Stepwise editing of an antibody Fv against the p60 NlpC/P60 domain

The target was the NlpC/P60 domain of the probable endopeptidase p60 from Listeria grayi.

Target sequence: SASFSALYAEAKKHLGKPYTWGARGPSTFDCSGFTSYVFNQVGLSLSGNSATQYANSTKISESQAQPGDLVFFNYGSGIAHVGIYIGGGQMIDAQDNGVSIDNIHGNGWGQYLVGFGRV

Starting Fv, numbered sequentially along each chain: VH: EVQLVESGGGLVQPGGSLRLSCAASGFTFSNFLMNWVRQAPGKGLEWVGQIYSKKSGGTTHYAESVKGRFTISRDDSKNSLYLQMNSLKTEDTAVYYCARLQNTPPYGSYWGQGTTVTVSS VL: DIVMTQTPLSLSVTPGQPASISCKSSQSLVYDGGRSPLNWVLQKPGQSPQRLIYEVSNRDSGVPDRFSGSGSGTDFTLKISRVEAEDVGVYYCMQSFLPRTFGQGTKLEIK

Computed backbone of the complex, before any changes:
Amino acid sequence: SASFSALYAEAKKHLGKPYTWGARGPSTFDCSGFTSYVFNQVGLSLSGNSATQYANSTKISESQAQPGDLVFFNYGSGIAHVGIYIGGGQMIDAQDNGVSIDNIHGNGWGQYLVGFGRV
Amino acid sequence: EVQLVESGGGLVQPGGSLRLSCAASGFTFSNFLMNWVRQAPGKGLEWVGQIYSKKSGGTTHYAESVKGRFTISRDDSKNSLYLQMNSLKTEDTAVYYCARLQNTPPYGSYWGQGTTVTVSS
Amino acid sequence: DIVMTQTPLSLSVTPGQPASISCKSSQSLVYDGGRSPLNWVLQKPGQSPQRLIYEVSNRDSGVPDRFSGSGSGTDFTLKISRVEAEDVGVYYCMQSFLPRTFGQGTKLEIK
Repeated sequence: SASFSALYAEAKKHLGKPYTWGARGPSTFDCSGFTSYVFNQVGLSLSGNSATQYANSTKISESQAQPGDLVFFNYGSGIAHVGIYIGGGQMIDAQDNGVSIDNIHGNGWGQYLVGFGRV
Repeated sequence: EVQLVESGGGLVQPGGSLRLSCAASGFTFSNFLMNWVRQAPGKGLEWVGQIYSKKSGGTTHYAESVKGRFTISRDDSKNSLYLQMNSLKTEDTAVYYCARLQNTPPYGSYWGQGTTVTVSS
Repeated sequence: DIVMTQTPLSLSVTPGQPASISCKSSQSLVYDGGRSPLNWVLQKPGQSPQRLIYEVSNRDSGVPDRFSGSGSGTDFTLKISRVEAEDVGVYYCMQSFLPRTFGQGTKLEIK
């Protein structure tokens, strides 16, 4: 919980920052760039694109997911999106409309949800 | 049903100004980045620029050909996207489309019918 | 700016036959697990553009499965397995890094 508090405090600093394909922060982000940047800023190692982050994480069921776990989505051609789970069915993520808090099951996200990963 | 309706096109002399509008309906406009794309007569599509949602900072990006002359803005209370075009040139003559394009959920490509801008003396 | 180059610029196809359109980018579009922000857009005669394919190979809702996209790096392809009369129009590839750029277009006609 203290570890998540620091992670989420760092993540929230970036709310509203624009999404740019290929961006790794701190000014703009893509999805995996955001998760990597935020983790690294609090001393937690996370690197690679969304597919690499998925491959290298411990797979966690939704019922066991905790705030601070990564949440992953597949749009049809492999892992395409990653966010930081914040509990209550919500994530903080960099998506086309910027860094935002999104419902992992709502607004069309749920049909693409793959699962969770613990770093 | 998602609808985008452009207006404000017309005939203008080189050096003049014109403001285009795009009225949006059928979706929560304030959640989406929006684009302007143009097509000169007999030519292909050219991206003009985009504006992010306010929660993404409301920042704008432009094609080099229009940077410094065109300004994109939005009014979320009116579900409207705007393109202010200043210092118009003959090469700005085109049909101008507003568009909502998503590579993340919710997916879809929505374009208006376009509005024609003609810049000639 | 990333330049997108389409070949051919014009294509005349007998109904029922396949068609293939090439799109090459001036820089690699690969990042984030091999994903590329490469889209295909169709503008039918007298109509506004509509997107067919996003992220190289994913069809938008309502797009027939005779359309398929493939490729990686700098080389991308749109294929139509069996061309129908309704497929007539101009096809554009578009990359979504900023600034977003389109290819020149490929006009598909029925012969």

All structures and binding outcomes described here were computed, not measured.

Step 1. Light Tyr31 to Asp was made in CDR-L1 of the starting design, which had no reliable pose from which to read contacts. The edit was probably inferior by the score and was dropped. The variant also lacked a dependable pose, so contacts offered no explanation.

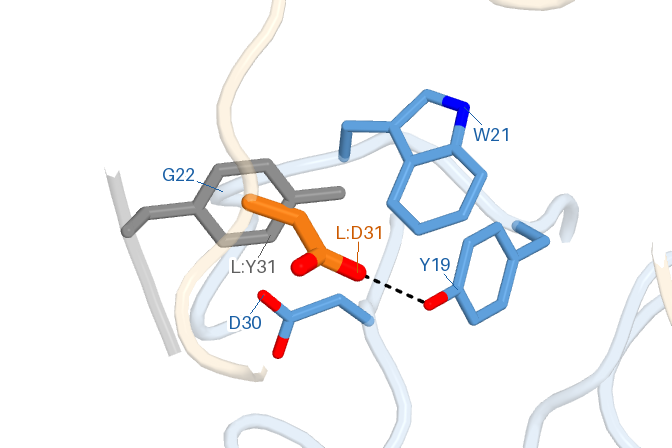
Light Tyr31 to Asp, with the old side chain gray, the new one orange, and target Tyr19, Trp21, Gly22 and Asp30 blue. Dashes in these pictures mark polar contacts in a single prediction; the text goes by what most predictions agree on, which may be fewer bonds.

Step 2. Heavy Lys55 to Thr in CDR-H2 was paired with light Gly33 to Tyr in CDR-L1; neither original residue had assignable contacts. The pair was predicted to be harmless but brought no gain. Placement remained uncertain, and the starting design stayed the running best.

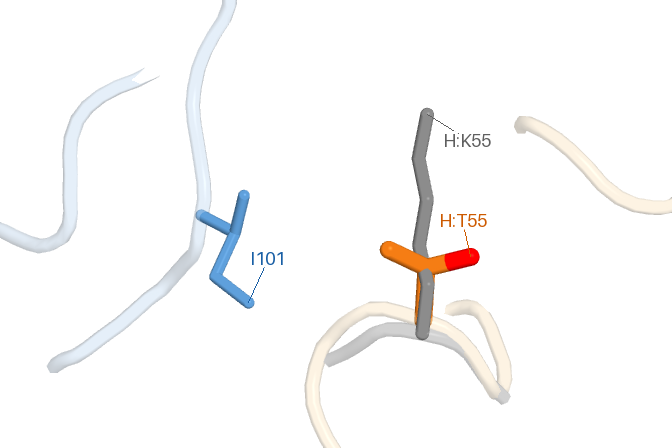
Heavy Lys55 to Thr near target Ile101, with the old binder overlaid on the new pose.

Step 3. Light Phe97 to Gln changed a CDR-L3 residue whose contacts were likewise undefined. The edit was predicted to improve binding greatly and became the running best. In the pose that emerged, light Gln97 lay against target Trp21 and hydrogen-bonded to its backbone. The phenyl ring may have been too bulky for this arrangement.

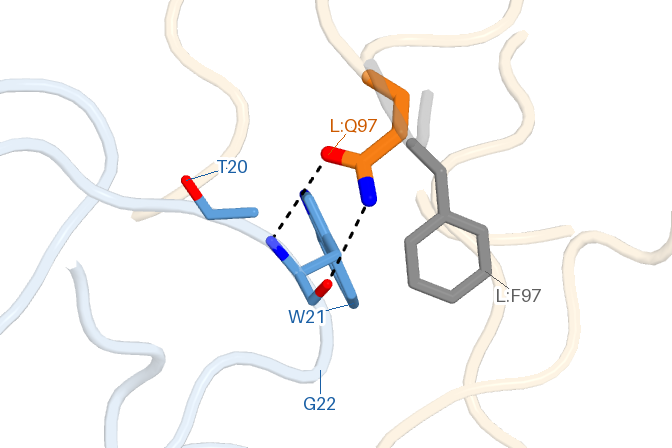
Light Phe97 to Gln beside target Thr20, Trp21 and Gly22.

Step 4. Heavy Ser56 to Ala altered a CDR-H2 residue that touched target Gly16 and Asn97 and hydrogen-bonded to the latter. The edit was computed to be neutral and was not kept. Alanine retained only the target Gly16 contact, but new backbone hydrogen bonds from heavy Lys55 and Gly57 to that glycine may have compensated.

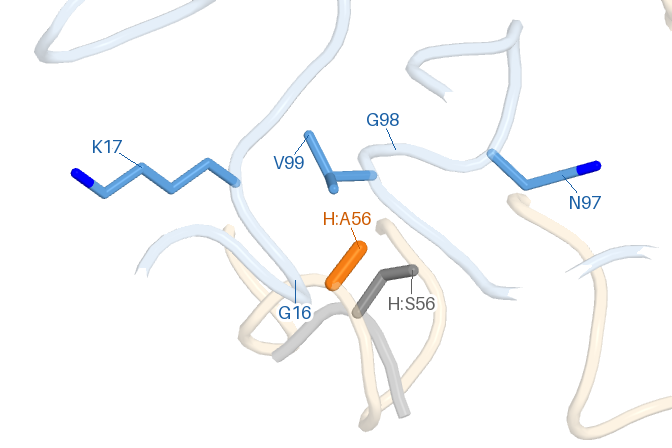
Heavy Ser56 to Ala with target Gly16, Lys17 and Asn97.

Step 5. Light Pro37 to Ile in CDR-L1 accompanied light Tyr54 to Met in the framework. The proline had rested on target Trp21, while the tyrosine grazed target Tyr75 and Tyr112. The variant was level with the running best by the score and was set aside. Isoleucine met target Trp21 and methionine met target Tyr75, suggesting that these aromatic surfaces accepted alternative nonpolar partners.

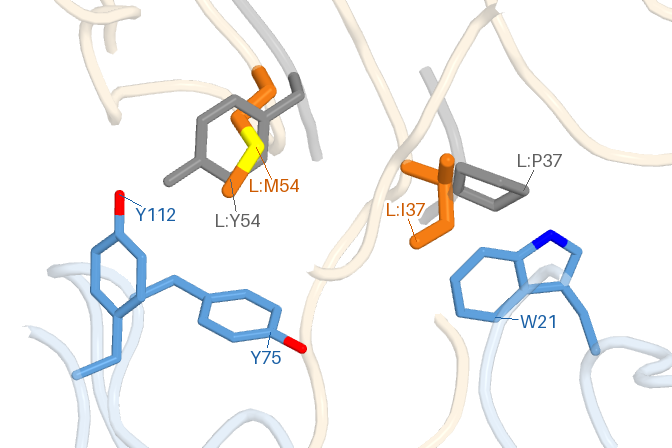
Light Pro37 to Ile and Tyr54 to Met with target Trp21, Tyr75 and Tyr112.

Step 6. Light Gln97 to Val replaced the residue that contacted target Trp21 and bonded to its backbone. Predicted binding was essentially unchanged, and glutamine stayed. Valine kept the packing without the hydrogen bond, so the gain in step 3 probably owed more to removing phenylalanine than to forming that bond.

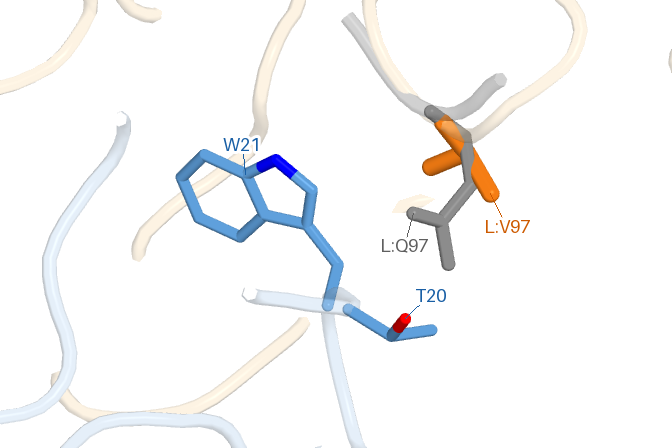
Light Gln97 to Val beside target Thr20 and Trp21.

Step 7. Light Tyr31 to Val and light Arg35 to Tyr changed two CDR-L1 residues lying against target Trp21. The old tyrosine also touched target Gly22, and the arginine hydrogen-bonded to the backbone of target Ala80. The pair was predicted to destabilize the complex and was rejected. Valine kept only target Trp21, while the new tyrosine met target Tyr75. Thinner coverage of the tryptophan and the lost bond were plausible causes, though neither edit was tested alone.

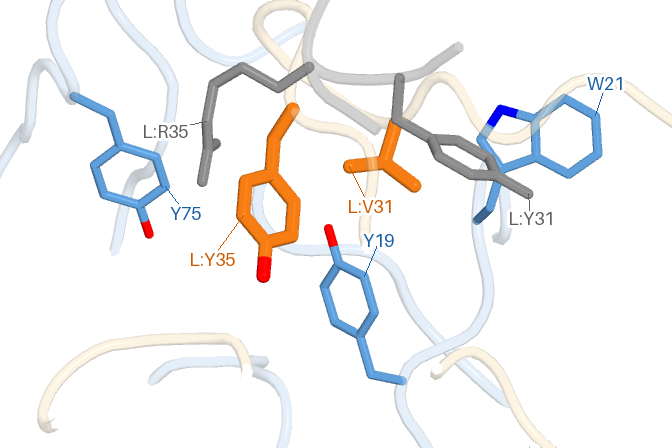
Light Tyr31 to Val and Arg35 to Tyr with target Tyr19, Trp21 and Tyr75, the old binder overlaid on the new pose.

Step 8. Heavy Ser53 to Asn enlarged a CDR-H2 residue that hydrogen-bonded to target Asn97 through both backbone and side chain. The edit was computed to be unfavorable and was discarded. Asparagine instead leaned on that residue and bonded to its backbone, while heavy Leu33 and Tyr52 lost packing contacts. The larger side chain may have displaced its neighbors.

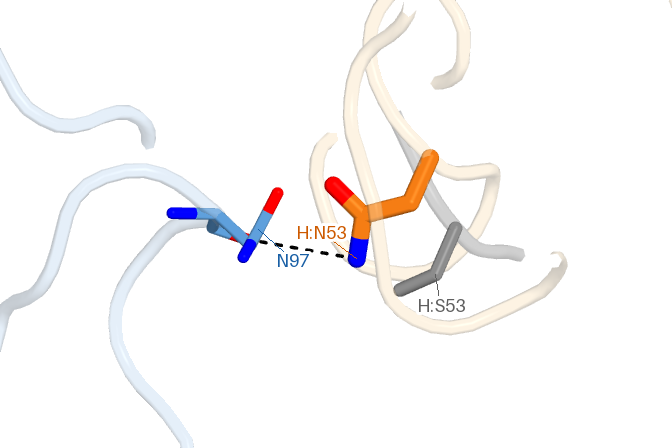
Heavy Ser53 to Asn beside target Asn97.

Step 9. Heavy Asn103 to Asp charged a CDR-H3 residue that touched and hydrogen-bonded to target Asp96. The edit was predicted to be harmless, without displacing the running best. Aspartate kept the backbone bond and reached target Trp21, but put its negative charge near target Asp96. New CDR-H2 hydrogen bonds to target Gly16 and Gly98 perhaps offset the repulsion.

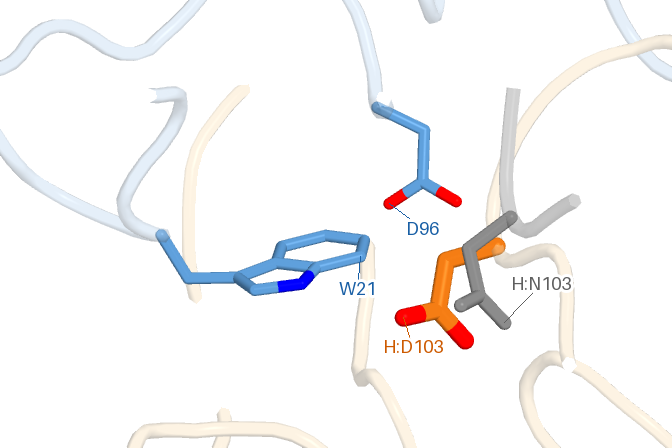
Heavy Asn103 to Asp with target Trp21 and Asp96.

Step 10. Heavy Tyr52 to Trp in CDR-H2 was combined with light Gln97 to Phe. The tyrosine had contacted target Pro18 and Asn97 and bonded to the backbone of target Tyr19; the glutamine had engaged target Trp21. The pair was predicted to impair binding severely and was dropped. No reliable pose remained. Given step 3, the returning phenylalanine was the likelier cause.

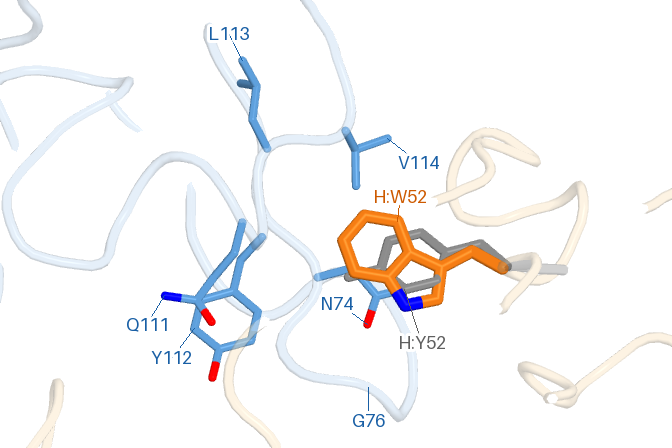
Heavy Tyr52 to Trp with target Asn74, Gln111 and Tyr112, the old binder overlaid on the new pose.

Step 11. Light Arg100 to Met replaced a CDR-L3 residue that formed a salt bridge with target Asp96. The result was about equal by the score, and arginine stayed. Methionine made no persistent target contact, but heavy Lys55 gained a salt bridge to target Asp102, possibly balancing the loss.

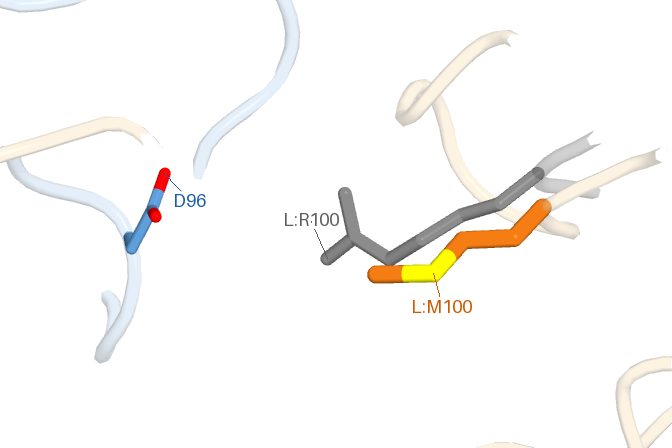
Light Arg100 to Met with target Asp96.

Step 12. Heavy Tyr52 to Trp was paired with heavy Thr104 to Ser in CDR-H3. The tyrosine had engaged target Pro18, Tyr19 and Asn97; the threonine had touched target Gln95 and Asp96, bonding to the latter's backbone. The pair was predicted to be helpful and became the running best. Tryptophan exchanged the hydrogen bond to target Tyr19 for packing and kept its other partners, while serine bonded to the side chain of target Asp96. A broader ring and a smaller hydroxyl-bearing residue may each have fitted more closely.

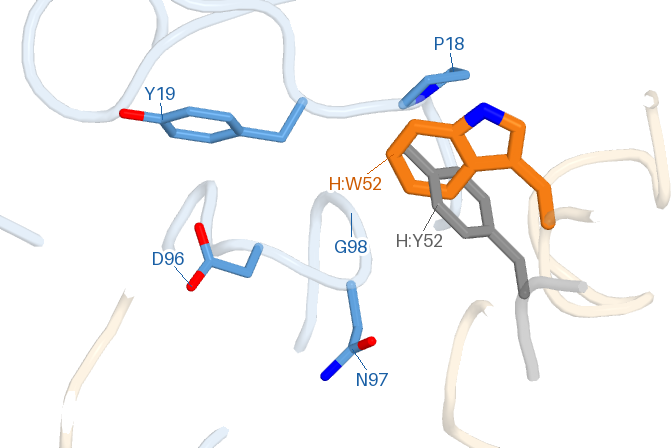
Heavy Tyr52 to Trp with target Pro18, Tyr19 and Asn97.

Step 13. Heavy Ser104 to Thr restored a methyl group to the residue hydrogen-bonded to target Asp96. The reversal was predicted to be harmful, so serine was retained. Threonine still bonded to target Asp96 and also touched target Trp21, but heavy Gln102 and Pro105 lost some packing. Serine thus contributed in its own right, perhaps because a branched side chain shifted the loop.

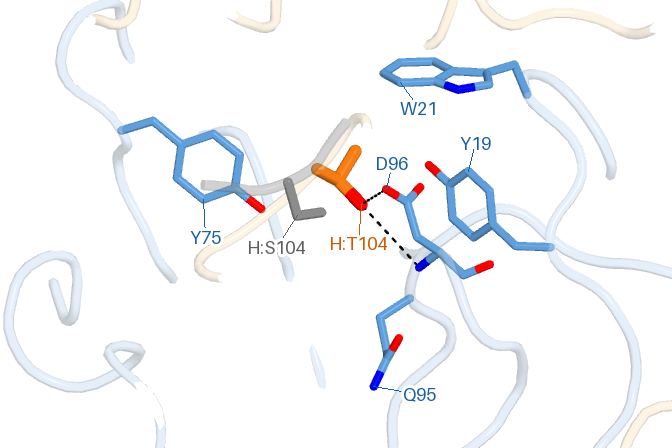
Heavy Ser104 to Thr with target Trp21, Tyr75, Gln95 and Asp96.

Step 14. Heavy Pro106 to Tyr and heavy Tyr107 to Gln were made in CDR-H3. The proline had rested on target Gly108, Trp109 and Tyr112, and the tyrosine had hydrogen-bonded to target Gln95, Asp102 and Trp109. The pair was computed to be neutral and was not adopted. The new tyrosine covered target Gln95, Gly108 and Trp109, and glutamine bonded to target Asn97, apparently an even exchange.

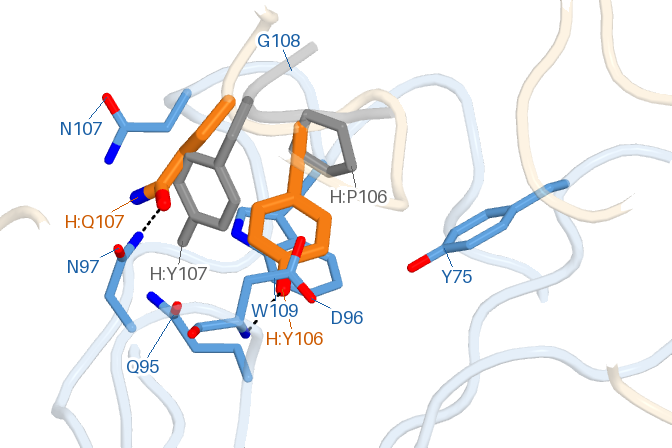
Heavy Pro106 to Tyr and Tyr107 to Gln with target Gln95, Asp96, Asn97 and Trp109.

Step 15. Heavy Gln102 to Ser in CDR-H3 accompanied light Asp32 to Lys in CDR-L1. The glutamine had contacted target Asp96 and Asn97; the aspartate had touched target Asp30 and Asn49 and bonded to target Ser32. The variant was inferior by the score and was rejected. Serine hydrogen-bonded to target Asp96, while lysine approached the positively charged target Arg24. Either lost packing or this new repulsion could have been responsible.

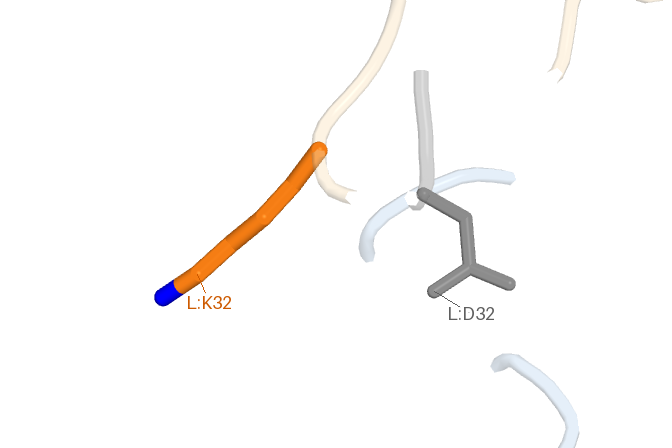
Light Asp32 to Lys, with the old binder overlaid on the new pose and no target residue near enough to draw.

Step 16. Heavy Leu33 to Arg in CDR-H1 was combined with heavy Tyr107 to Glu. The leucine had bonded to target Asn97 only through its own backbone, whereas the tyrosine engaged target Gln95, Asp102 and Trp109. Together the edits were predicted to stabilize the complex, and both were carried forward. Arginine kept the backbone bond and added a salt bridge, a hydrogen bond and packing with target Asp96; glutamate merely brushed target Asn107. Charge pairing plausibly outweighed the lost tyrosine contacts, although the edits were not separated.

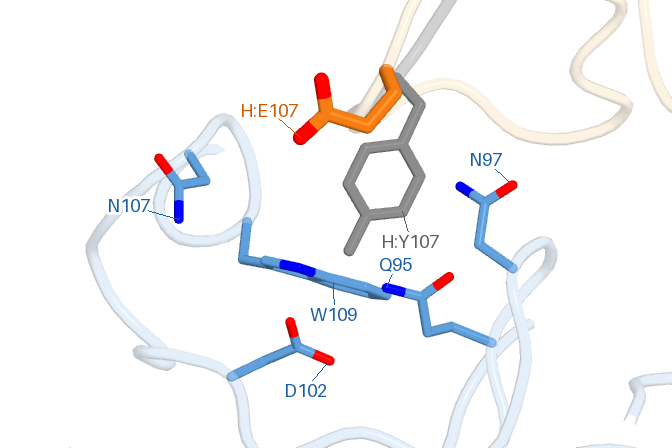
Heavy Tyr107 to Glu with target Gln95, Asp102, Asn107 and Trp109.

Step 17. Heavy Glu107 to Asn neutralized the residue that brushed target Asn107. The edit was computed to be slightly favorable and became the running best. Asparagine only grazed target Asn97, so direct contacts did not explain the small gain.

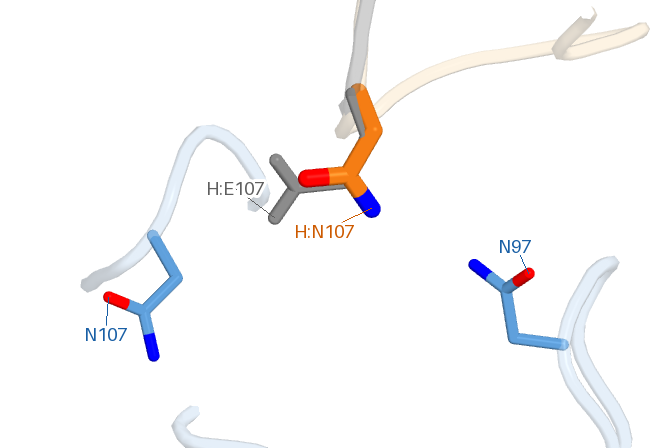
Heavy Glu107 to Asn with target Asn97 and Asn107.

Step 18. Heavy Trp52 to Tyr reduced the ring lying across target Pro18, Tyr19 and Asn97. The edit was predicted to impair binding, and tryptophan stayed. Tyrosine regained its bond to the backbone of target Tyr19 but packed only against target Pro18, and heavy Arg33 lost its salt bridge. The indole probably both covered more surface and helped position the arginine.

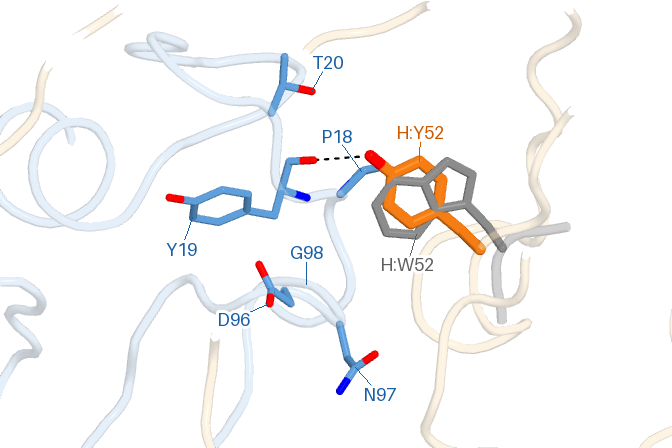
Heavy Trp52 to Tyr with target Pro18, Tyr19, Asp96 and Asn97.

The best design overall came from step 17. It was far superior to the start by the score and had a confidently modelled interface. It carried heavy Leu33 to Arg, Tyr52 to Trp, Thr104 to Ser and Tyr107 to Asn, together with light Phe97 to Gln.

Final Fv: VH: EVQLVESGGGLVQPGGSLRLSCAASGFTFSNFRMNWVRQAPGKGLEWVGQIWSKKSGGTTHYAESVKGRFTISRDDSKNSLYLQMNSLKTEDTAVYYCARLQNSPPNGSYWGQGTTVTVSS VL: DIVMTQTPLSLSVTPGQPASISCKSSQSLVYDGGRSPLNWVLQKPGQSPQRLIYEVSNRDSGVPDRFSGSGSGTDFTLKISRVEAEDVGVYYCMQSQLPRTFGQGTKLEIK

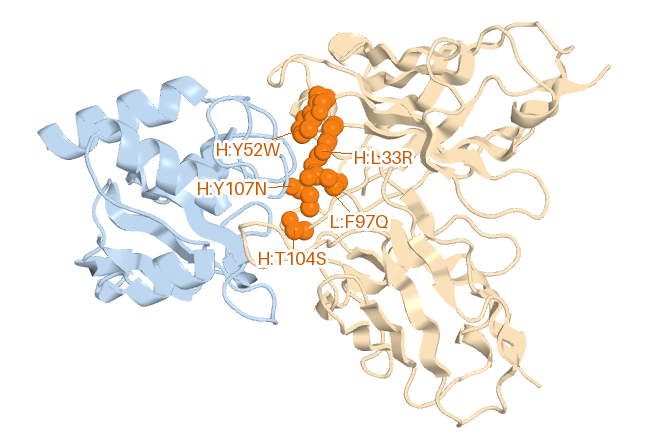
The final complex, with the target pale blue, the binder pale orange and side chains differing from the start as orange spheres.

The predictions favored a binder that surrounded target Trp21 and supplied polar partners to target Asp96 and Asn97. Light Tyr31, Arg35, Pro37 and Glu55 enclosed the tryptophan. The largest gain came beside it at light position 97, where glutamine or valine served and phenylalanine did not. On the heavy chain, the preferred combination was a positive charge at 33 facing target Asp96, hydrogen-bonding amides at 102 and 103, a broad aromatic ring at 52, and small serines at 53 and 104. Heavy Pro105 and Pro106 added nonpolar contact with target Tyr75, Trp109 and Tyr112.

Heavy positions 56 and 103 and light positions 37, 54 and 100 tolerated the replacements tried, so not every modelled hydrogen bond or salt bridge was essential. Besides phenylalanine at light 97, the predictions disfavored asparagine at heavy 53, threonine at heavy 104, the smaller ring at heavy 52, and paired edits that either thinned the packing around target Trp21 or shortened heavy Gln102 while placing lysine near target Arg24.